A methionine at the very start of the chain marked one end of the binding site on the target, a PARP-type domain-containing protein from an unclassified Flavobacterium. The sequence shown may be a single domain of it. Just beyond the methionine lay a strand of isoleucines, with charged loops nearby.

Target: MAIIIEGRSKCKICGMTMSSKEDLIAFPRFTINEKDPLYFFYDRVFHKECFLNHSQKKNLIEKLIRDGYFDEYKNILDRLENEIK

Starting minibinder, 82 residues: MSELEEFREKLKESGIVIKQEDDFEKIEKALEGYSGNPLVREALAAFERLRSALHNPDSSDEEIEAKLSDFKEAVFKLEAEQ

The two are predicted to dock like this:
């Protein structure tokens, strides 16, 4: 669920507080396996730029789309596939 | 609608932000259920405990995160019943 406490909730990638005015990304309860390397993102909110710079970004988005999560992640996948890397 | 407006006002007053409308609709639908439902009561109680902690200047960030997690869990259980 995409819930934050304004000015208190922290992005676990950068450790900095999050604001509703910032561009944020949230992930659902997408796995029951707490040992999954992607569990770091389980049911959490992050700064969108922090996520887009994370080494697991493509792996997570591809998994979410494969597992039938909403089209909201498709735009991000398209962006990641079009990046010069 | 006035009950929804009250819930939204409580969120704003407490600094609790639900970023996605789909999440908001799920919570709203779950909480509009039968008030005698113990899962509805649990979710409302978890919500009020979170708000109480947010208004208490002595509450740690760890305590607030725990109460936020409790609220999310209560809503998840209520959704799973449906």
């Amino acid at each position: 669920m995409a819930i934050i406490i304004e000015g208190r909730s922290k992005c676990k990638i950068c450790g900095m507080t999050m604001s509703s005015k910032e561009d944020l990304i949230a992930f659902p309860r997408f796995t029951i396996n707490e040992k999954d390397p992607l569990y770091f993102f389980y049911d959490r909110v992050f700064h969108k730029e922090c996520f887009l710079n994370h080494s697991q970004k493509k792996n997570l988005i591809e998994k979410l789309i494969r597992d039938g999560y909403f089209d909201e992640y498709k735009n991000i996948l398209d962006r990641l596939e079009n990046e010069i890397k | 609608m006035s009950e929804l407006e009250e819930f939204r006002e409580k969120l704003k007053e407490s600094g609790i932000v639900i970023k996605q409308e789909d999440d908001f609709e799920k919570i709203e639908k779950a909480l509009e259920g039968y008030s005698g439902n113990p899962l509805v009561r649990e979710a409302l109680a978890a919500f009020e405990r979170l708000r109480s902690a947010l208004h208490n200047p002595d509450s740690s960030d760890e305590e607030i995160e725990a109460k936020l997690s409790d609220f999310k869990e209560a809503v998840f259980k209520l959704e799973a019943e449906q």

All structures and binding outcomes here were estimated by computation, and none was measured.

In the starting model, binder G15, V17 and K19 formed backbone hydrogen bonds with target E6, I4 and A2, pairing the chains edge to edge. Hydrophobic binder side chains covered target M1, I3 and I5, while binder D61, K72 and E73 made salt bridges to target R8, D43 and R29. A script chose the changes, all in the binder. Each variant was compared with the baseline, the best design up to that point, and its changes were kept only if it did better.

The variant V17F+K19I+L68M+F71V was predicted to bind more weakly than the baseline. The binder shifted and its strand pairing was rearranged: I19 bonded to target I4 and E6 instead of A2, and G15 moved from target E6 to A2. Binder M68 lay against target I3, I4 and I5, but the salt bridge to target R8 was gone. The added hydrophobic contact apparently did not compensate.

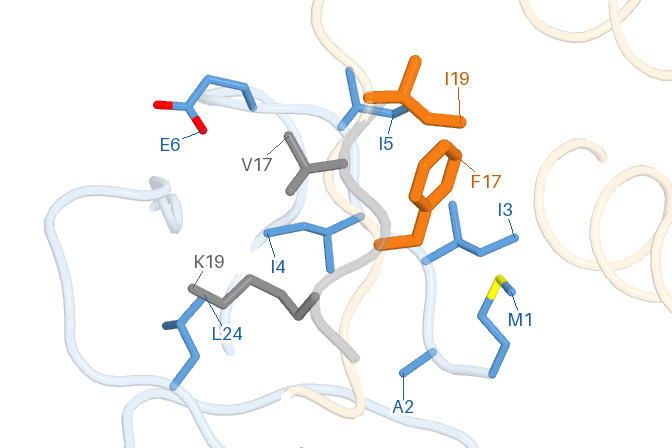
V17F+K19I near target M1 to E6 and L24, with old side chains in gray, new ones in orange and target residues in blue. Throughout, dashed lines are the polar contacts of just the one model drawn; the discussion ignores those that don't recur across predictions.

In the modelling, K19V+G33E+S69A+F76E appeared to compromise binding. Binder V19 kept the backbone bond to target A2 and traded lysine's contacts with target S20 and L24 for I4, A26 and V45. Binder E76 took over the salt bridge to target R29 from E73, but sat near target D43, where repulsion may have cost it. Positions 33 and 69 made no lasting contact.

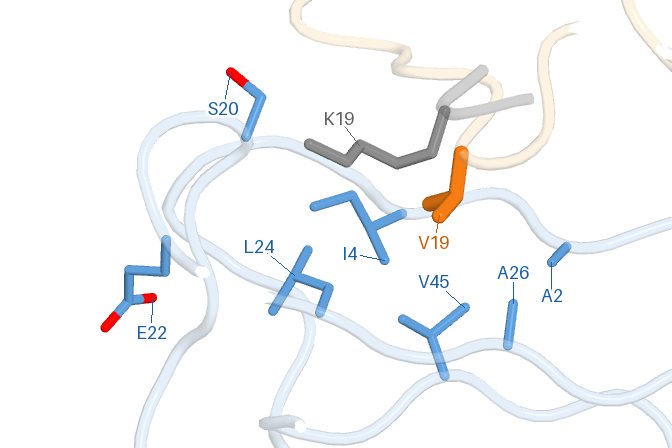
K19V with target A2, I4, S20, L24, A26 and V45.

With I18M+D61E+E73M+F76Q, the complex was expected to be much less stable. No reliable pose emerged. The changes altered the binder residues touching target I3, R8 and R29, removing both the acid and the aromatic ring beside R29, but their effects could not be separated.

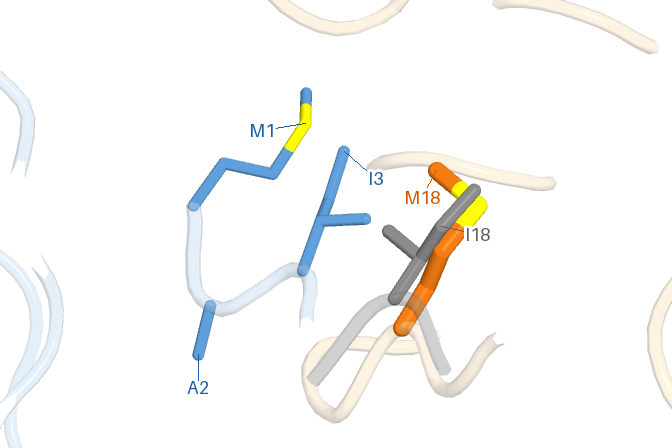
I18M beside target M1, A2 and I3.

I16Y+I18F+K19T+Q20M gave a binder with lower predicted affinity than the baseline. Binder Y16 moved from target I5 to I3, which F18 also touched, while T19 and M20 lost steady contact with the target. The backbone bond to target A2 went with them, suggesting that this end of the strand pairing had loosened.

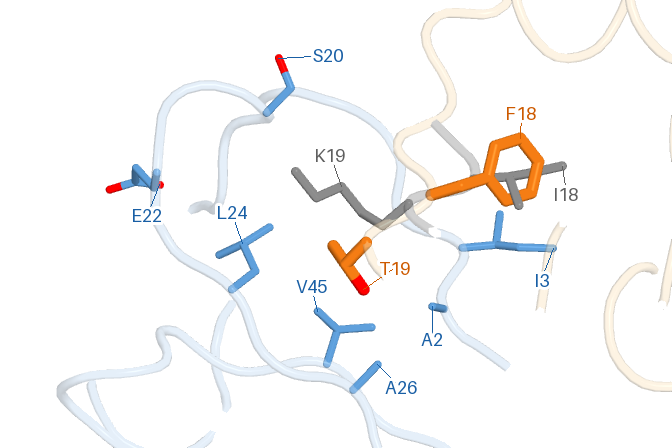
K19T+I18F near target A2, I3, S20 and L24.

Computationally, I16R+L68Y+E73I+V75I appeared to compromise binding severely, and the binder could not be placed with confidence. Binder I16 and L68 had both rested on target I5. A charge at one position and a bulky polar ring at the other may have suited that greasy surface poorly.

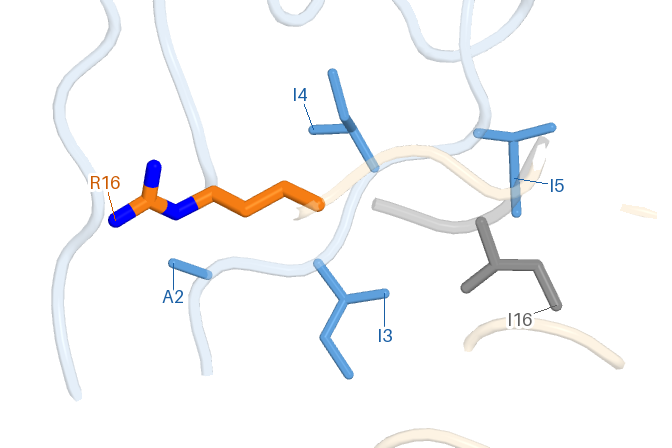
I16R laid onto the earlier pose, beside target A2 to I5.

Given G15N+K19M+I27Y+F76L, the modelled complex was less stable. The strand pairing rearranged as it had with K19I, with binder N15 bonding to target A2 and M19 to target I4 and E6. Binder Y27 lost its hold on target M1, L76 moved there from target R29, and the salt bridge to target R8 disappeared.

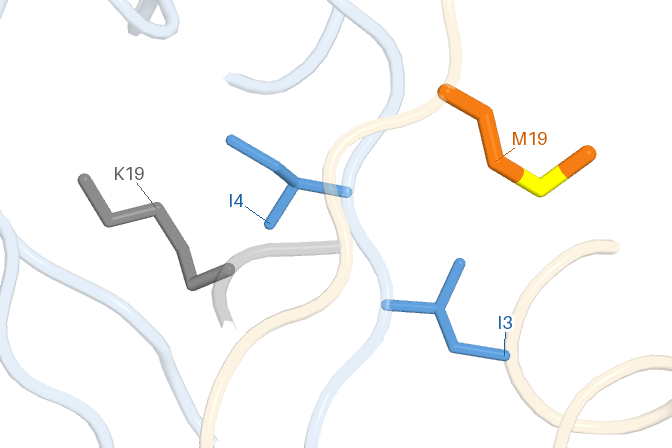
K19M beside target I3 and I4, with the old binder laid onto the new pose.

The variant G15Y+L54Y+L68W+K72N was predicted to bind far more weakly than the baseline. Its pose was uncertain. Large rings replaced the binder's strand-pairing glycine and its leucines over target I3 and I5, which could have crowded the interface. Asparagine at 72 also could not reproduce lysine's salt bridge to target D43.

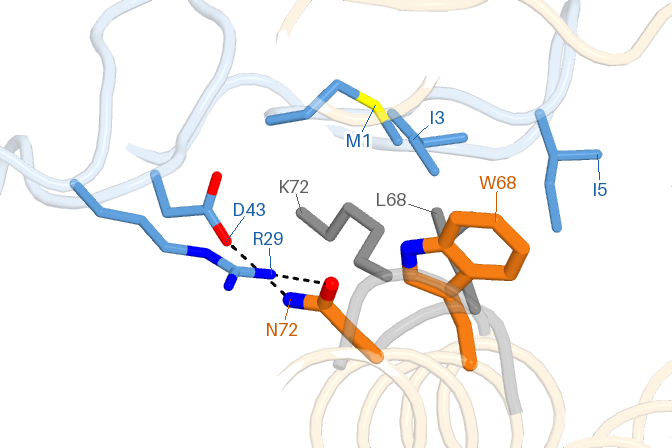
K72N+L68W near target M1, I3, I5 and D43.

K19R+L54V+F76K appeared to weaken predicted binding sharply, leaving no trustworthy pose. Binder K76 put a positive charge where phenylalanine had lain against target R29, a plausible source of repulsion. The shorter V54 may also have fallen short of target I5, while R19 kept the charge of the lysine it replaced.

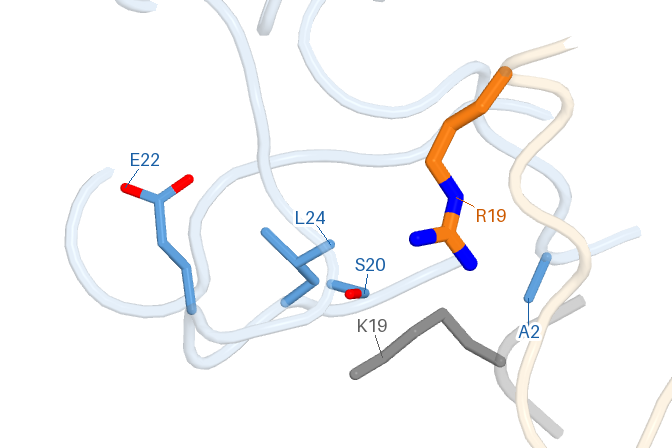
K19R laid onto the earlier pose, near target A2, S20, E22 and L24.

With K19P+D23S+K72E+E73L, the complex was expected to be less stable. Here too the model settled on no dependable pose. Proline at binder position 19 had no backbone NH to offer for strand pairing, and K72E turned the partner of target D43 into a like charge. Either could have contributed.

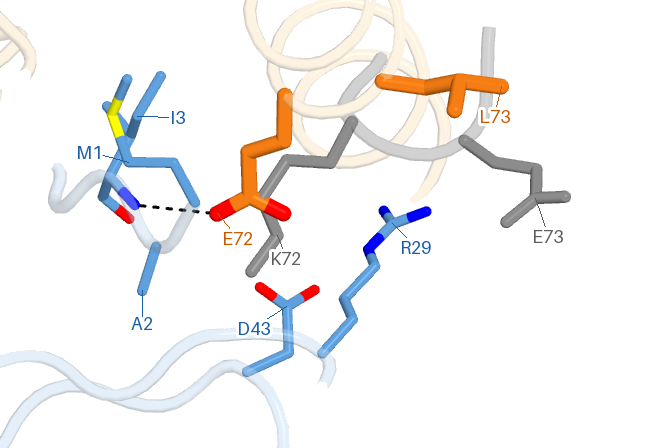
K72E+E73L near target I3, R29 and D43.

K19Q+Q20R+D61N+F76L gave a binder with higher predicted affinity than the baseline. Binder Q19 kept the backbone bond to target A2 and lay against target I4 and V45. Binder R20, where glutamine had touched only target A2, extended across A26, F27 and P28 to form a salt bridge with target E72. That reach was the likeliest source of the gain, though it was not tested alone. Binder N61 gave up the salt bridge to target R8, and L76 only grazed target R29. This variant became the baseline.

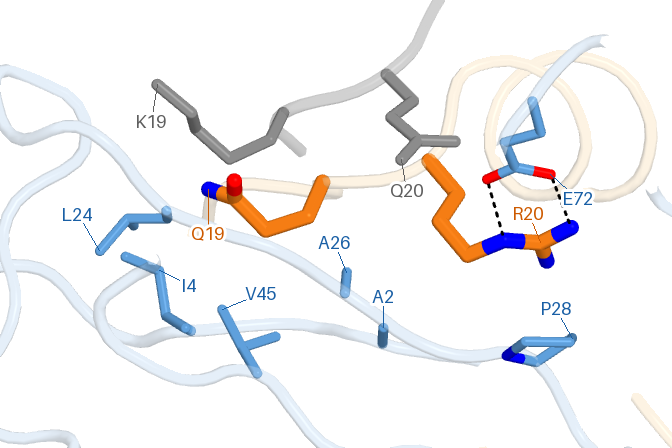
K19Q+Q20R with target A2, I4, A26, P28, V45 and E72.

In the modelling, I18H+R20A+L54R+E65R appeared to compromise binding badly, and no reliable pose was found. Alanine at binder position 20 could neither span target A26 to P28 nor pair with target E72. Binder H18 and R54 also brought polar groups to positions that had faced the target's isoleucines.

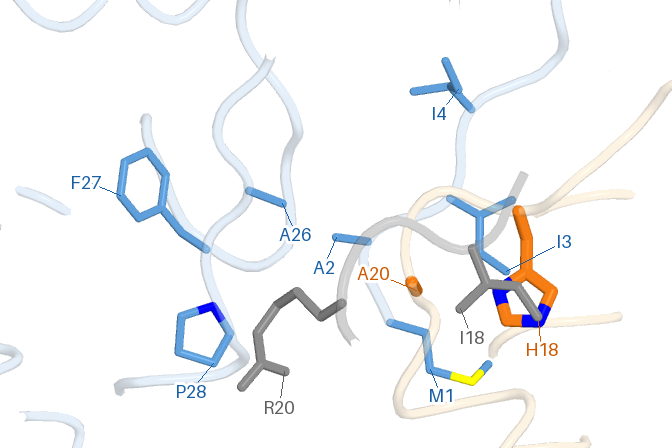
R20A+I18H laid onto the earlier pose, near target I3, A26, F27 and P28.

Given V17I+I18L+Q19F, the modelled complex was much less stable. The backbone bonds survived, and binder L18 still touched target I3. Binder F19 added contact with target L24 and A26, but I17 lost target S20 and R20 lost target A26 and F27. The ring may have displaced the neighbouring arginine, although these modest contact changes did not fully explain so large a drop.

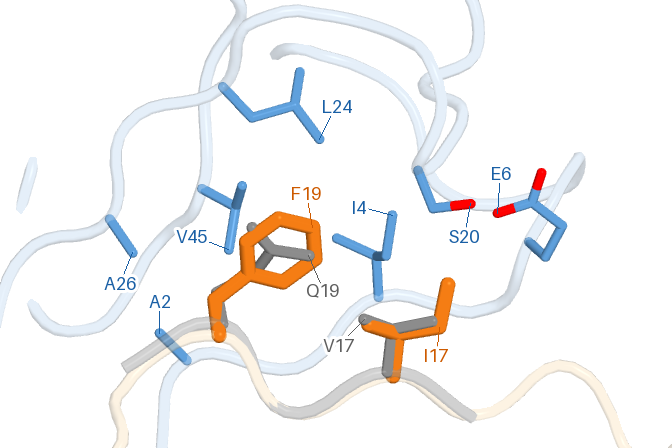
Q19F+V17I with target I4, E6, S20, L24, A26 and V45.

The variant V17P+S59D+I64M+V75P was predicted to bind far more weakly than the baseline. The binder's position was unresolved. Proline at 17 removed a backbone donor opposite target I4, and proline at 75 probably disturbed the binder helix beside target M1. Positions 59 and 64 had hardly reached the target.

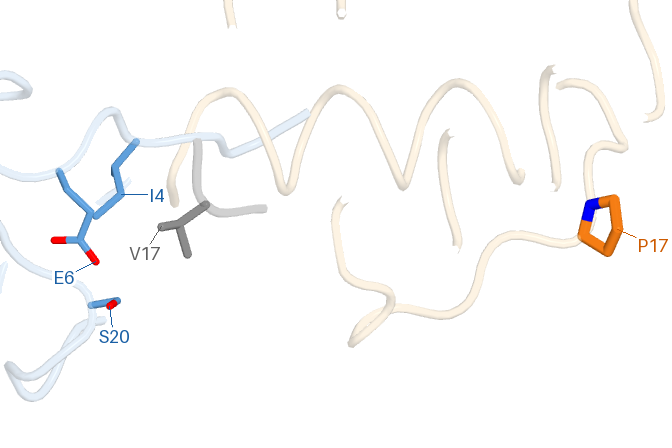
V17P laid onto the earlier pose, beside target I4, E6 and S20.

Computationally, Q19E+D23E+E65D+L76V appeared to compromise binding. Binder E19 and E23 kept their predecessors' contacts, D65 stayed clear of the target, and V76 rested on target R29. Binder I18 and K72, however, lost contact with target I3 and M1, respectively. A charge at 19 beside hydrophobic target I4 and V45 may have been unfavorable, but the contacts gave no clear cause.

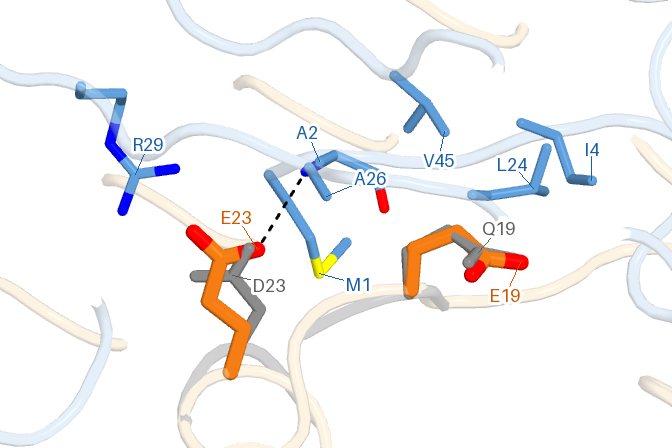
Q19E+D23E near target M1, A2, I4 and V45.

With L68A+E73V+L76A, the complex was expected to be more stable. Binder A68 only brushed target I3 and I5, V73 gave up the salt bridge to target R29, and A76 lay against that arginine. Elsewhere, binder I18 gained contact with target M1 and L54 with target R8, and K72 regained a hydrogen bond to the backbone of target D43. Binder I16 lost target I5, and R20 lost target A2. Smaller side chains may have let the helix settle differently against the target. These changes were carried into the new baseline.

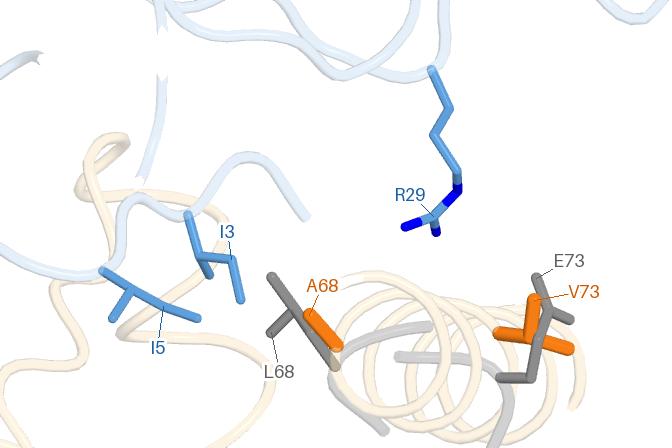
L68A+E73V near target I3, I5 and R29.

I18L+D23M+K72N+V75E gave a binder with far lower predicted affinity than the baseline. No convincing pose remained. Binder I18, D23 and V75 had all touched target M1, and E75 now offered that hydrophobic side chain an acid. K72N also removed the charge that had paired with target D43.

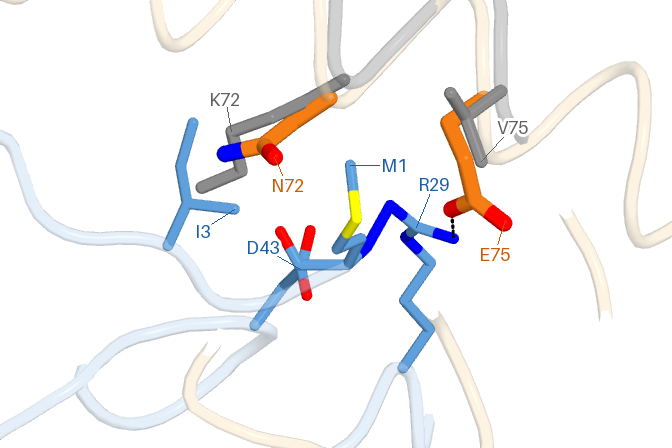
K72N+V75E near target M1, I3 and D43.

R20K+D23S+I64V appeared to weaken predicted binding sharply, with the pose left in doubt. Lysine kept the charge at binder position 20 but lacked arginine's flat guanidinium group, which may have mattered near target P28 and E72. Binder S23 and V64 also shortened side chains that had reached target A2 and R8, so the lysine could not be singled out.

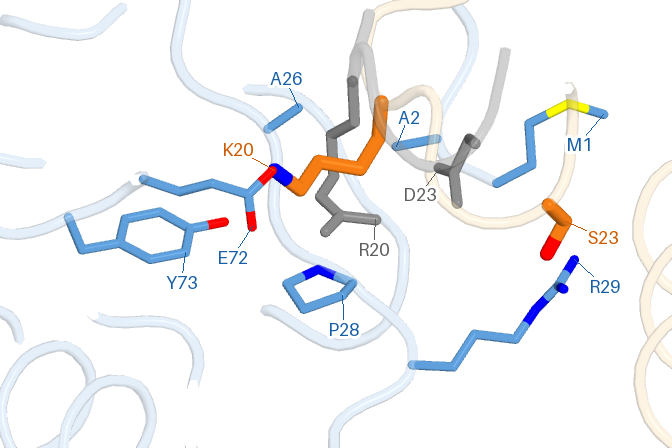
R20K+D23S near target M1, A2, A26, P28 and E72.

Given G15Y+I18Y+Q19L+D22Y, the modelled complex was much less stable, and no firm placement emerged. Binder G15 and Q19 had bonded to the backbone of target E6 and A2, I18 had touched target M1, and D22 had made no steady contact. Tyrosines along the paired segment may have been too bulky.

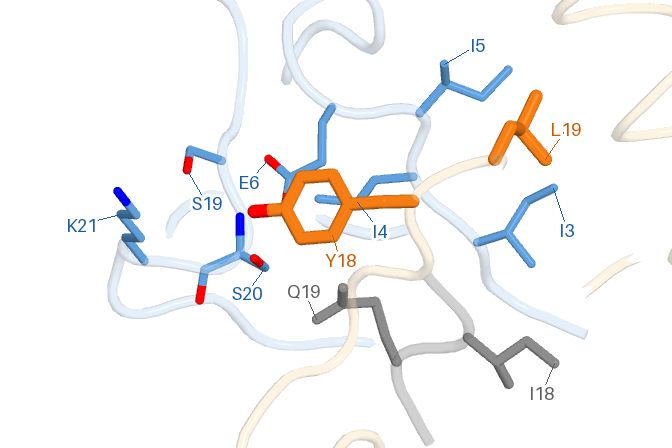
Q19L+I18Y laid onto the earlier pose, near target I3 to E6 and S20.

The variant D23Q+L54M+N61S+E79A was predicted to bind far more weakly than the baseline. It had no reliable pose. E79A removed the acid that paired with target R29 in the baseline, and D23Q altered a hydrogen-bond partner of target A2. Binder L54 had covered target I5 and R8, whereas N61 had scarcely touched R8.

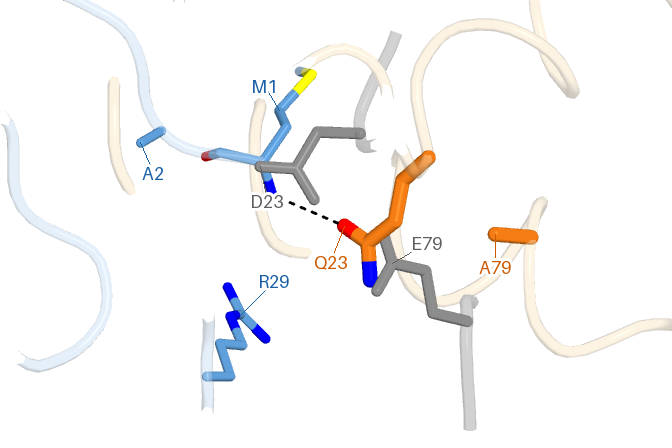
D23Q+E79A near target M1, A2 and R29.

The best design overall carried K19Q+Q20R+D61N+L68A+E73V+F76A. It had a confidently modelled interface and was predicted to bind far better than the starting design.

Final design: MSELEEFREKLKESGIVIQREDDFEKIEKALEGYSGNPLVREALAAFERLRSALHNPDSSNEEIEAKASDFKVAVAKLEAEQ

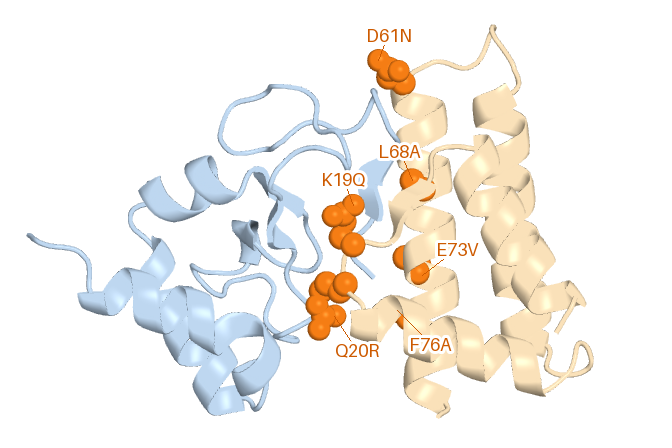
The final complex, with the target in pale blue, the binder in pale orange and side chains that differ from the start as orange spheres.

Because changes always came in groups, the preferences at single positions remained inferences. The predictions favored a binder segment paired with the target's first strand through backbone bonds from G15, V17 and Q19 to target E6, I4 and A2. They favored neutral glutamine at 19, lying on target I4, A26 and V45, followed by arginine at 20, crossing target A26 to P28 to reach E72. Binder I18, F71 and V75 gave target M1 hydrophobic cover, and L54 did the same for target I5.

Among the polar positions, the predictions favored lysine at binder 72 for target D43, an acid at 79 for target R29, and aspartate at 23 for the backbone of target A2, despite its nearness to target D43. The original salt bridges from binder 61 and 73 were dispensable, and alanine sufficed at 68 and 76. Features to avoid, judging by the variants predicted to bind worse, were prolines or large rings in the pairing segment, bulky aromatics at 68, new charges against target M1, I3 or I5, and side chains at 72 or 76 that matched the charge of target D43 or R29.